# Flavodoxin minibinder: edit-by-edit design notes

The target is a flavodoxin from Oceanospirillales.

Target sequence: MKTIYIPVGTVTGTAQAVADQVASALTEQGHQVVVDAAPSIAHLNVQAFDAILVVTATTGQGDIPDNLLPFYSELGDVFPLQTGKPFGVIALGDSSYMNFCGAGEKMEERLFELQAVAPVPKVTIDATETVTPDDDALFWLKEWIEVALAS

Starting binder sequence: QEDEDEEDEDLEEEAERLLKELQEALQELYALRQELIELKAEAKKDGDKDAAKEAKKAEDEIKKLWKEFKKLYYEYLEIQRKIRRAREARRRQ

Modelled complex:
């Protein structure tokens, strides 16, 4: 059993729904999951989570959704090291806009700066190519679980 | 020495080399981020326009290094996948 923190960045609810499906899949495998649509360093520090899995939409021109932005900024200001902690990023975006999946990219970069590790590359899910983003996320999650949570 | 198997040992040596480069790049990114935090604090004080200029340089350098880091990181992950697949194939035999 592992404990996973899932900060969510969402605009219209699609990223939240994907995060909920991902959390259900992890819970079915016996893991403890916290899905957080108002993430903060205080919430991240409530317990020693084994992994961080970001699920985020992108808004504007590659911008982080308003509900996730305070967490992103706080991580940069406080700079709490996450040395060796596995993370993943499920990034939703629209390739018809500039800076496709830019929010996911910013979160990935921030977690690398904090010395966390990404055992598999982030997944980018393009709204112009799918109407079932949860299927793409769950497919990606299989490898992430095997590599990130095996130890 | 001629005993080394170039195929498998080349992959492991390349992975080790890339890991070392990635670790060095992360250390540099961390140091620049700490410097940026300090420069931004100085730029808020009266009369330190030089600190604001240096903060912008640090931001630009961080973007450049991040681009290079990601390129090396994807190369490293691909090599690691090849190593895992080779180990799994040998275990099944």
């Amino acid at each position: 059993m592992k404990t996973i923190y899932i900060p969510v960045g969402t605009v219209t609810g699609t990223a939240q729904a994907v995060a909920d499906q991902v959390a259900s899949a992890l819970t079915e495998q016996g893991h403890q999951v916290v899905v957080d649509a108002a993430p903060s360093i205080a919430h991240l520090n409530v317990q020693a989570f084994d992994a961080i899995l970001v699920v985020t939409a992108t808004t504007g021109q590659g911008d982080i959704p308003d509900n996730l932005l305070p967490f992103y900024s706080e991580l940069g200001d406080v700079f709490p090291l996450q040395t060796g902690k596995p993370f993943g990023v499920i990034a939703l975006g629209d390739s018809s806009y500039m800076n496709f999946c830019g929010a996911g990219e910013k979160m990935e970069e921030r977690l690398f700066e904090l010395q966390a590790v990404a055992p598999v590359p982030k997944v980018t899910i393009d709204a112009t190519e799918t109407v079932t983003p949860d299927d793409d996320a769950l497919f990606w999650l299989k490898e992430w679980i095997e590599v990130a949570l095996a130890s | 020495q001629e005993d080394e198997d170039e195929e498998d040992e080349d992959l492991e040596e390349e992975a080790e080399r890339l890991l070392k480069e990635l670790q060095e790049a992360l250390q540099e990114l961390y140091a620049l981020r700490q410097e940026l935090i300090e420069l931004k604090a100085e730029a808020k004080k009266d009369g330190d326009k030089d600190a604001a200029k240096e903060a912008k340089k640090a931001e630009d350098e961080i973007k450049k290094l991040w681009k290079e880091f990601k390129k090396l990181y994807y190369e490293y992950l691909e090599i690691q996948r090849k190593i895992r697949r080779a180990r799994e194939a040998r275990r099944r035999q």

Nothing here was measured in a lab: the structures are computed, and each edit's effect was called from how well a structure prediction model scored the interface.

## 1. R17G

The first edit, R17G, was made on the starting design, which served as the current lead. R17 sits in the binder's helix 1 and had no lasting contact with the target. The edit swapped a long, positively charged side chain for a bare hydrogen.

The design ranked about the same as the current lead, so R17 was kept. G17 had no lasting target contact either. The likely reason is simply distance: a side chain that does not meet the target has little direct influence on the interface. Glycine generally loosens helices, but no clear cost of that showed here.

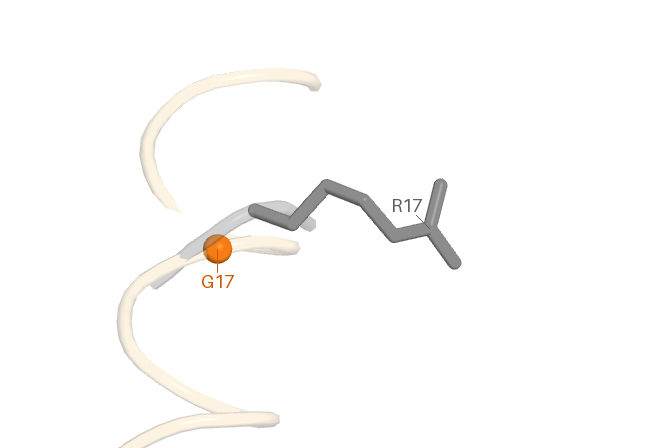
R17G on the binder, with the old side chain in gray and the new residue in orange; no target residue, which would be blue, is close enough to be drawn. Each close-up shows one of several predicted models, with close polar atoms joined by dashes; a bond that most other predictions lack is treated as absent in the text.

## 2. R33Y

R33 is also in helix 1, but it faces the target. In the current lead it lay against the target's F79 and formed a salt bridge with the target's E113, while sitting near a like charge, the target's R110. R33Y replaced the positive charge with an aromatic ring that carries a hydroxyl.

Predicted affinity was lower, and R33 stayed. The model did not settle on a trustworthy placement for this variant, so its new contacts cannot be described. A plausible reason is the lost charge: tyrosine could still lie against F79, but it cannot form a salt bridge with E113.

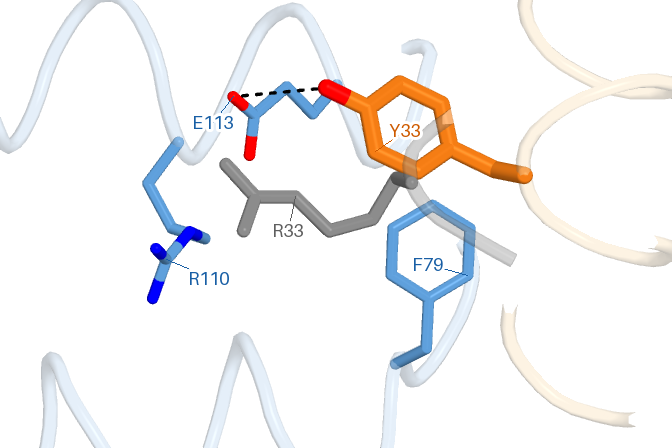
R33Y, with F79, R110 and E113 of the target.

## 3. Y73I

Y73, in the binder's helix 2, packed against the target's F112 and A118, and its side chain hydrogen-bonded to the backbone of A118. Y73I kept a greasy side chain but removed both the ring and the hydroxyl.

This design ranked worse than the current lead, and Y73 was retained. Again the predicted complex was too uncertain for its contacts to be read. The result fits a position that uses both halves of tyrosine, since isoleucine can fill space but has no side-chain group for hydrogen bonding.

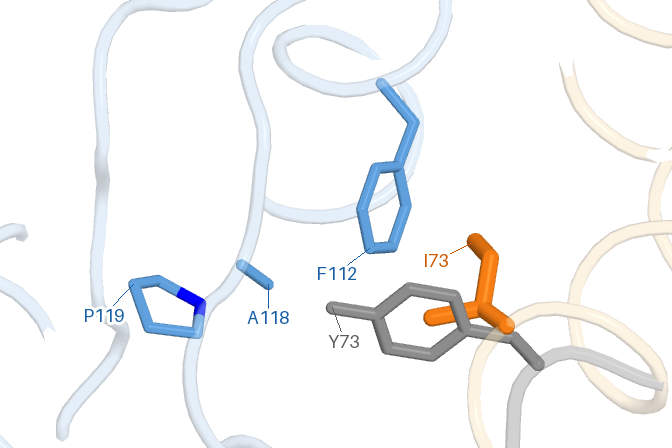
Y73I, with F112, A118 and P119 of the target.

## 4. Q34E, I62T, Y73L

Three edits were made together. Q34E, in helix 1, put a negative charge where glutamine had only grazed the target's F79. I62T, in helix 2, changed a residue with no lasting target contact. Y73L replaced the tyrosine that packed on F112 and A118 and hydrogen-bonded to the A118 backbone.

The combination had lower predicted affinity, and none of the three edits was carried forward. No reliable pose came with it, so the contacts offer no explanation. Y73L would remove the same hydroxyl as Y73I, which may have contributed, but the trial cannot separate that from the effects of Q34E and I62T.

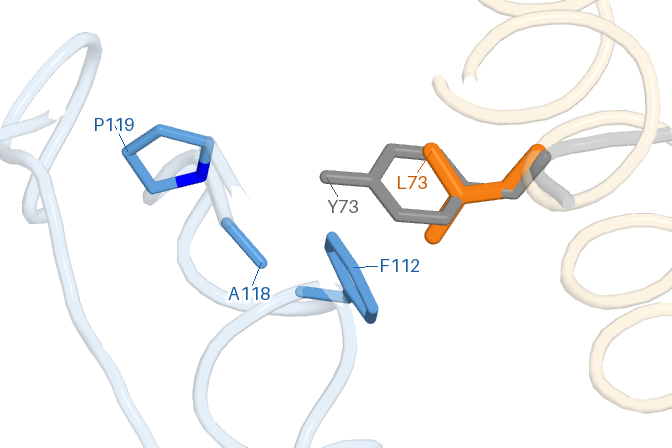
Y73L, laid onto the earlier design's pose, with F112, A118 and P119 of the target.

## 5. R84Q

R84 lies further along helix 2, where it formed a salt bridge with the target's E143. R84Q kept a fairly long polar side chain but took away its positive charge.

The design ranked worse, leaving R84 in place. The variant's own contacts could not be read with any confidence. Losing the charge is the likeliest cause: glutamine can hydrogen-bond to a glutamate, but it cannot pair with it as an opposite charge. The binder's R81, which also bridged to E143, apparently did not make up for the loss.

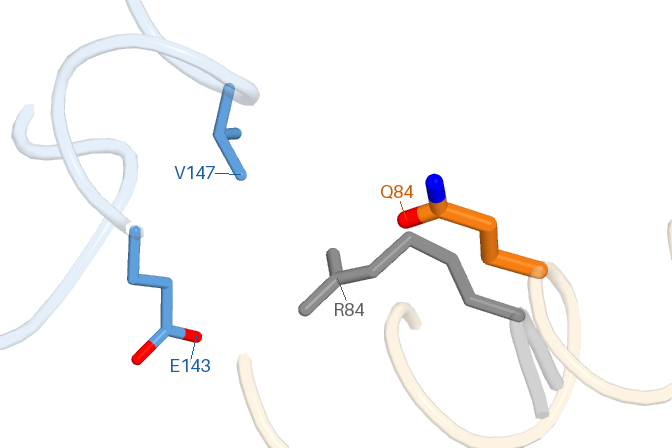
R84Q, with E143 and V147 of the target.

## 6. R33Q

This edit returned to R33, still lying against the target's F79, bridging to E113 and sitting near R110. R33Q removed the charge, as R33Y had, but put in a flexible polar side chain instead of a ring.

Predicted affinity fell here too, and R33 remained in the current lead. The model gave no dependable picture of the new side chain. Tyrosine and glutamine differ in shape and greasiness but share the absence of a positive charge, so the pairing with E113 is the simplest explanation that fits both, despite the nearby R110.

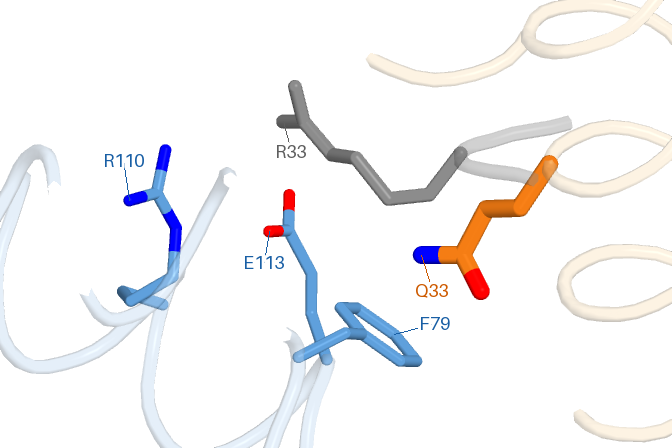
R33Q, with F79, R110 and E113 of the target.

## 7. L77Q

L77, in helix 2, packed against the target's V120 and P121, a greasy side chain on a greasy stretch of loop. L77Q exchanged it for a polar side chain of broadly similar size, giving up some hydrophobic character for the ability to hydrogen-bond.

The design ranked far better and became the current lead, with L77Q carried forward. Q77 still packed on P121, lost its contact with V120, and gained a side-chain hydrogen bond to the backbone of A118. Elsewhere, the binder's R33 now packed on E113, K70 on E109 and Y73 on P121. The likely gain is that glutamine could satisfy a polar backbone group in the loop, which leucine cannot do.

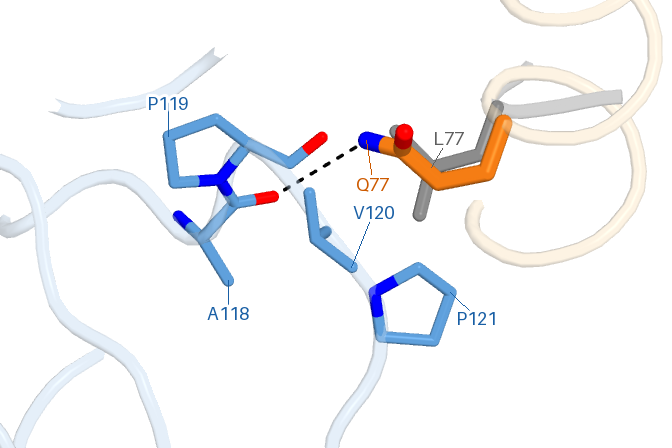
L77Q, with A118, P119, V120 and P121 of the target.

## 8. W66M, Q80R, E88K

All three edits fell in helix 2. W66 packed on the target's E109, F112 and E113, and W66M replaced its large ring system with a slimmer, flexible, greasy side chain. Q80 had no lasting target contact before Q80R. E88 had none either, and E88K reversed its charge from negative to positive.

The trio ranked better than the current lead and replaced it, so all three edits were carried forward. M66 packed on the same target residues as the tryptophan had. K88 formed a new salt bridge with the target's E146, while R80 still touched nothing for long. Nearby, Y30 packed on L81 and Y74 hydrogen-bonded to E108, but L26 lost its packing on F112 and R33 its packing on E113. The new charge pair at K88 is a reasonable source of the gain, though the edits were never tested apart.

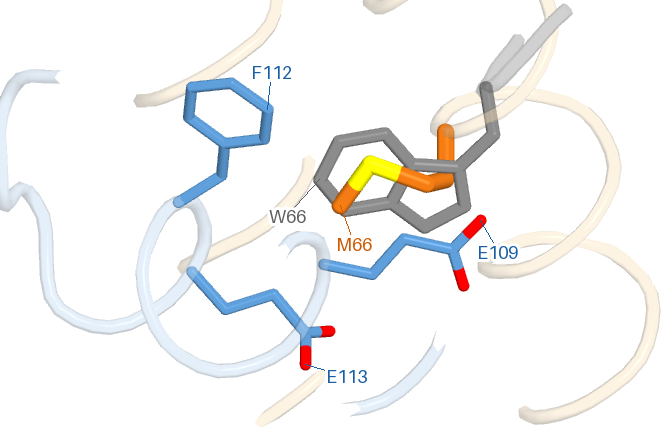
W66M, with E109, F112 and E113 of the target.

## 9. F69Q

F69 sits in the middle of the helix 2 contact surface, where it packed on the target's F112. F69Q replaced the aromatic ring with a polar side chain, the same new residue that had been brought in at position 77.

The design ranked far worse, and F69 was kept. No trustworthy pose was available for Q69. The likely reason is a mismatch in polarity: F112 offers an aromatic, greasy surface, and glutamine is a poor replacement for a phenylalanine packed against it.

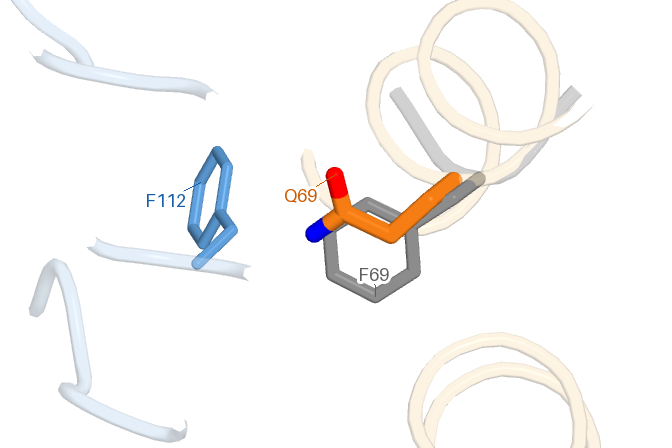
F69Q, laid onto the earlier design's pose, with F112 of the target.

## 10. M66N, F69W, R81M

These edits changed three contact residues in helix 2 at once. M66, which packed on E109, F112 and E113, became a small polar asparagine. F69, packed on F112, became the bulkier tryptophan. R81, which held a salt bridge with E143, became the uncharged methionine.

Predicted affinity was far lower, and the current lead stood unchanged. The model could not place the variant convincingly. M66N gives up greasy surface and R81M gives up a charge, either of which could hurt, while F69W might simply be too large. The combined result does not say which mattered.

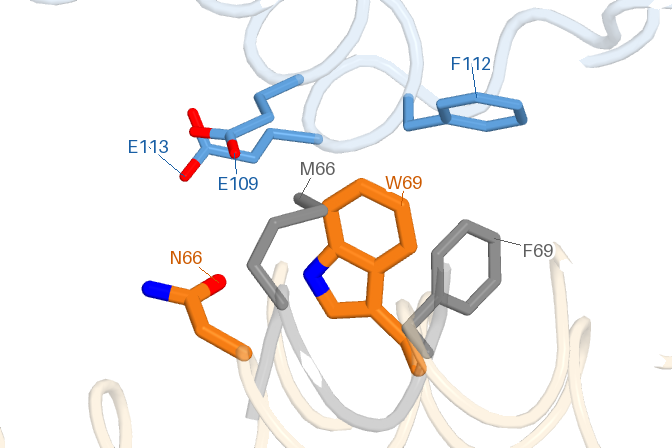
M66N and F69W, with E109, F112 and E113 of the target.

## 11. K70Y

K70, in helix 2, faced an acidic patch on the target. It formed salt bridges with E105, E108 and E109 and packed on E109, with the like charge of K122 nearby. K70Y traded the positive charge for an aromatic ring and a hydroxyl.

The two designs ranked about level, so K70 stayed. Y70 hydrogen-bonded to E108 and packed on E108, E109 and F112. The binder's L26 regained its packing on F112, and Q77 added a hydrogen bond to the P119 backbone, but M66 lost its contact with F112 and Y74 its hydrogen bond to E108. Tyrosine's packing and hydrogen bond may roughly have offset the lost charge pairing.

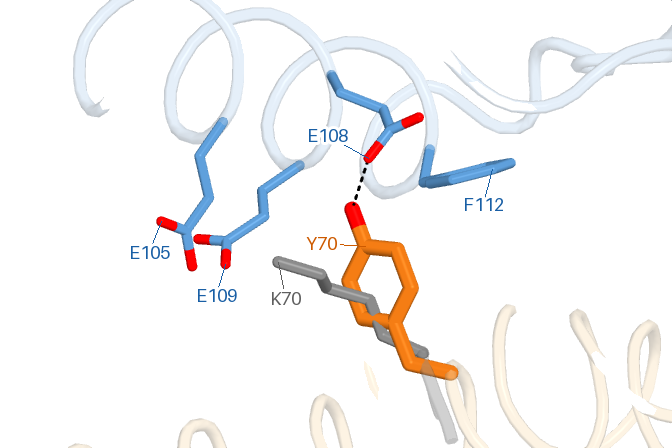
K70Y, with E105, E108, E109 and F112 of the target.

## 12. Y30R, R33N, K88S

Two of these edits were in helix 1 and one in helix 2. Y30 packed on the target's F79 and L81, and Y30R made it positively charged. R33 lay against F79 and bridged to E113, near R110, and R33N shortened it and removed its charge. K88 bridged to E146, and K88S left a small, neutral side chain.

The combination ranked far worse, and none of it was carried forward. With no reliable pose, only the lost chemistry can be discussed: a greasy contact at position 30 and salt bridges at 33 and 88 were all put at risk together. The share owed to each is unknown.

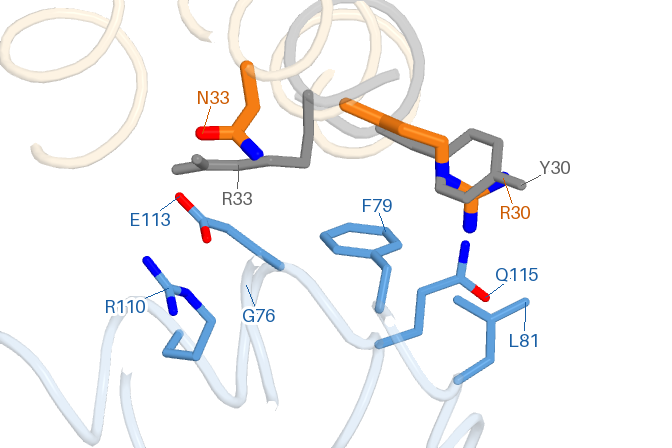
Y30R and R33N, with G76, F79, L81, R110, E113 and Q115 of the target.

## 13. Y73W

By this point Y73 packed on F112, A118 and P121 and hydrogen-bonded to the backbones of A118 and V120. Y73W kept an aromatic side chain that can still hydrogen-bond, but made it larger.

Predicted affinity was lower, so Y73 held its place. This time the contacts could be read: W73 packed on F112, V117 and A118 and kept the hydrogen bond to the A118 backbone, but lost the one to V120 and the packing on P121. Tryptophan's different size and shape probably suited this stretch of loop less well.

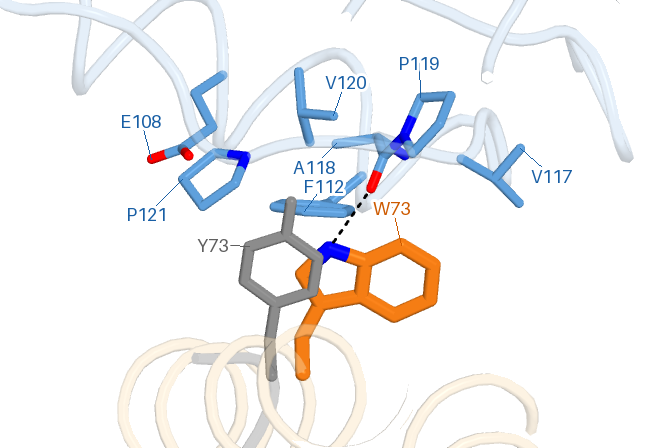
Y73W, with E108, F112, V117, A118, P119, V120 and P121 of the target.

## 14. Y30L

Y30, in helix 1, packed on F79 and L81. Y30L removed the ring and hydroxyl, leaving a smaller, wholly greasy side chain.

The design ranked better and became the current lead, with Y30L carried forward. L30 kept its packing on F79 and exchanged L81 for Q115. One turn away, L26 packed on F112 again, and its backbone formed a hydrogen bond to Q115. A smaller side chain at position 30 may have let this part of the helix settle more favorably against the target.

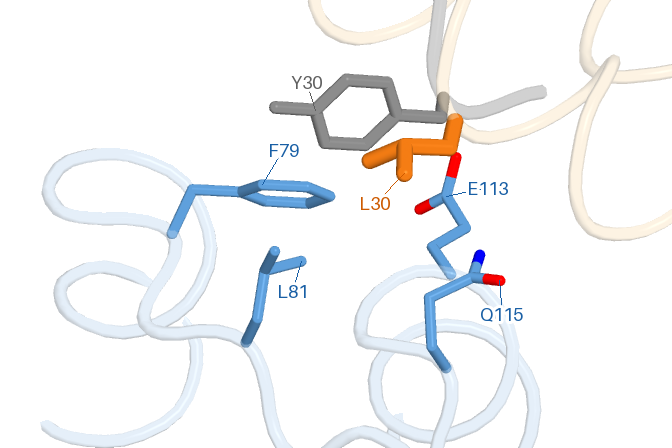
Y30L, with F79, L81, E113 and Q115 of the target.

## 15. Q34M, D60A, I62S

Q34, in helix 1, had no lasting target contact in the current lead, and neither did D60 in helix 2. I62, also in helix 2, only brushed E113. The edits made position 34 greasy, removed a negative charge at 60 and put a small polar side chain at 62.

Predicted affinity was essentially unchanged, and the original residues stayed. M34 now packed on F79, while A60 remained out of contact and S62 still only skimmed E113. Since F79 was already covered by other binder residues, one more greasy contact may have added little, though small opposing effects among the edits cannot be excluded.

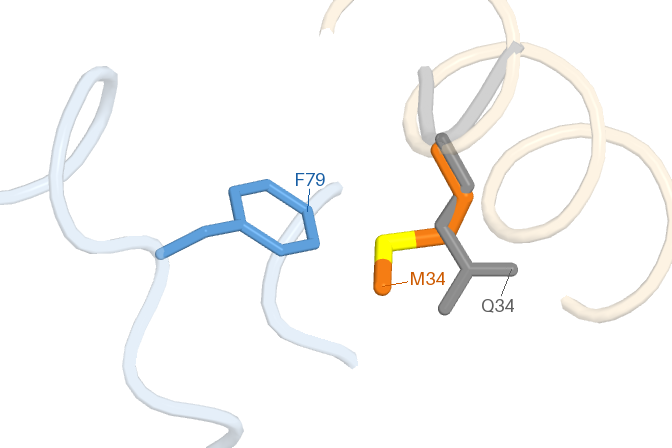
Q34M, with F79 of the target.

## 16. E6A

E6 lies near the start of the binder, in helix 1, without a lasting target contact. E6A removed its negative charge and most of its side chain.

The result was a near tie, and E6 was kept. A6 did not meet the target either, which is consistent with a position too remote to shape the interface directly.

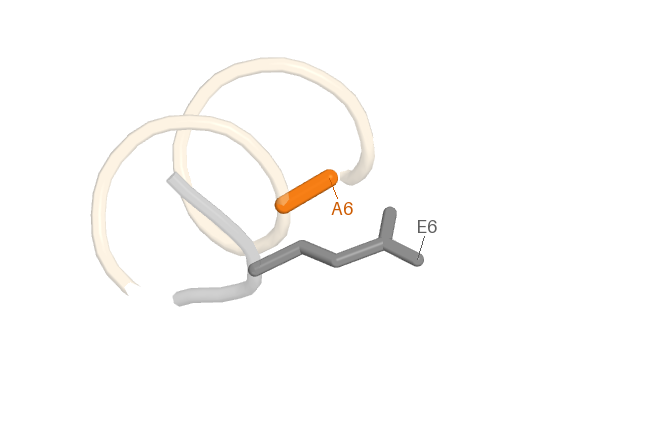
E6A; no target residue is close enough to be drawn.

## 17. E21Q, L30Y, E38P

All three edits were in helix 1. E21 and E38 had no lasting target contact; E21Q removed a charge, and E38P introduced proline, which tends to disrupt helices. L30 packed on F79 and Q115, and L30Y restored the tyrosine of the starting design.

The design ranked worse, and the current lead kept E21, L30 and E38. Y30 returned to F79 and L81, while L26 lost both its packing on F112 and its backbone hydrogen bond to Q115. Those changes mirror the Y30L trial in reverse, so L30Y is a plausible contributor, but strain from the proline could also have played a part.

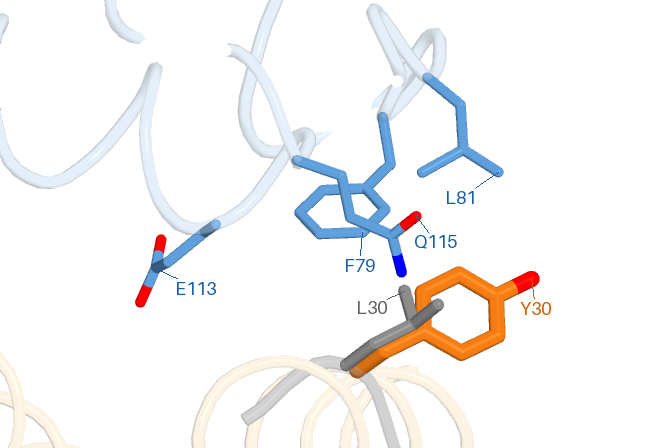
L30Y, with F79, L81, E113 and Q115 of the target.

## The final design

The overall best was the design reached with Y30L. It carries Y30L, W66M, L77Q, Q80R and E88K relative to the start, and its predicted affinity is far higher.

Final binder sequence: QEDEDEEDEDLEEEAERLLKELQEALQELLALRQELIELKAEAKKDGDKDAAKEAKKAEDEIKKLMKEFKKLYYEYQEIRRKIRRARKARRRQ

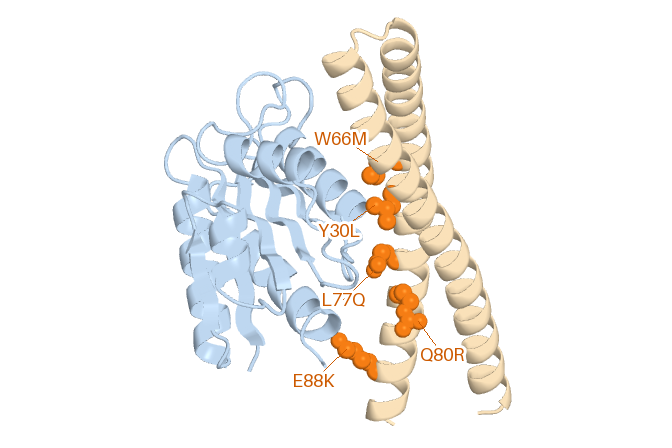
The whole final complex, with the target in pale blue, the binder in pale orange and the side chains that differ from the start as orange spheres.

## What this target wants from a binder

The predictions favor a binder that combines a greasy center with positive charges around it. The center is the target's F112, and F69 is the binder residue to protect there: glutamine alone was far worse, and tryptophan also failed, though only alongside other edits. Position 66 accepted methionine as part of a winning set, while asparagine appeared only in a losing one, so a greasy side chain looks the safer choice. At position 30, leucine was favored over tyrosine for covering F79.

The loop from A118 to P121 calls for more than grease. Y73 packs and hydrogen-bonds there; isoleucine and tryptophan each ranked worse alone, and leucine did so in a group. At position 77, glutamine was far better than leucine, which suggests placing a side chain that can hydrogen-bond to the loop's backbone while still packing on P121.

The target's glutamates favor positive partners. R33 opposite E113 and R84 opposite E143 both ranked worse when their charge was removed. R81 opposite E143 and K88 opposite E146 look useful for the same reason, but were tested only in combinations. Position 70 is more forgiving, since lysine and tyrosine came out about even.

What to avoid, on these predictions, is a polar side chain against F112, a neutral one at R33 or R84, and a tyrosine replacement that gives up contacts with the loop. Edits far from the target, such as R17G and E6A, changed little, so effort is better spent on the contact surface.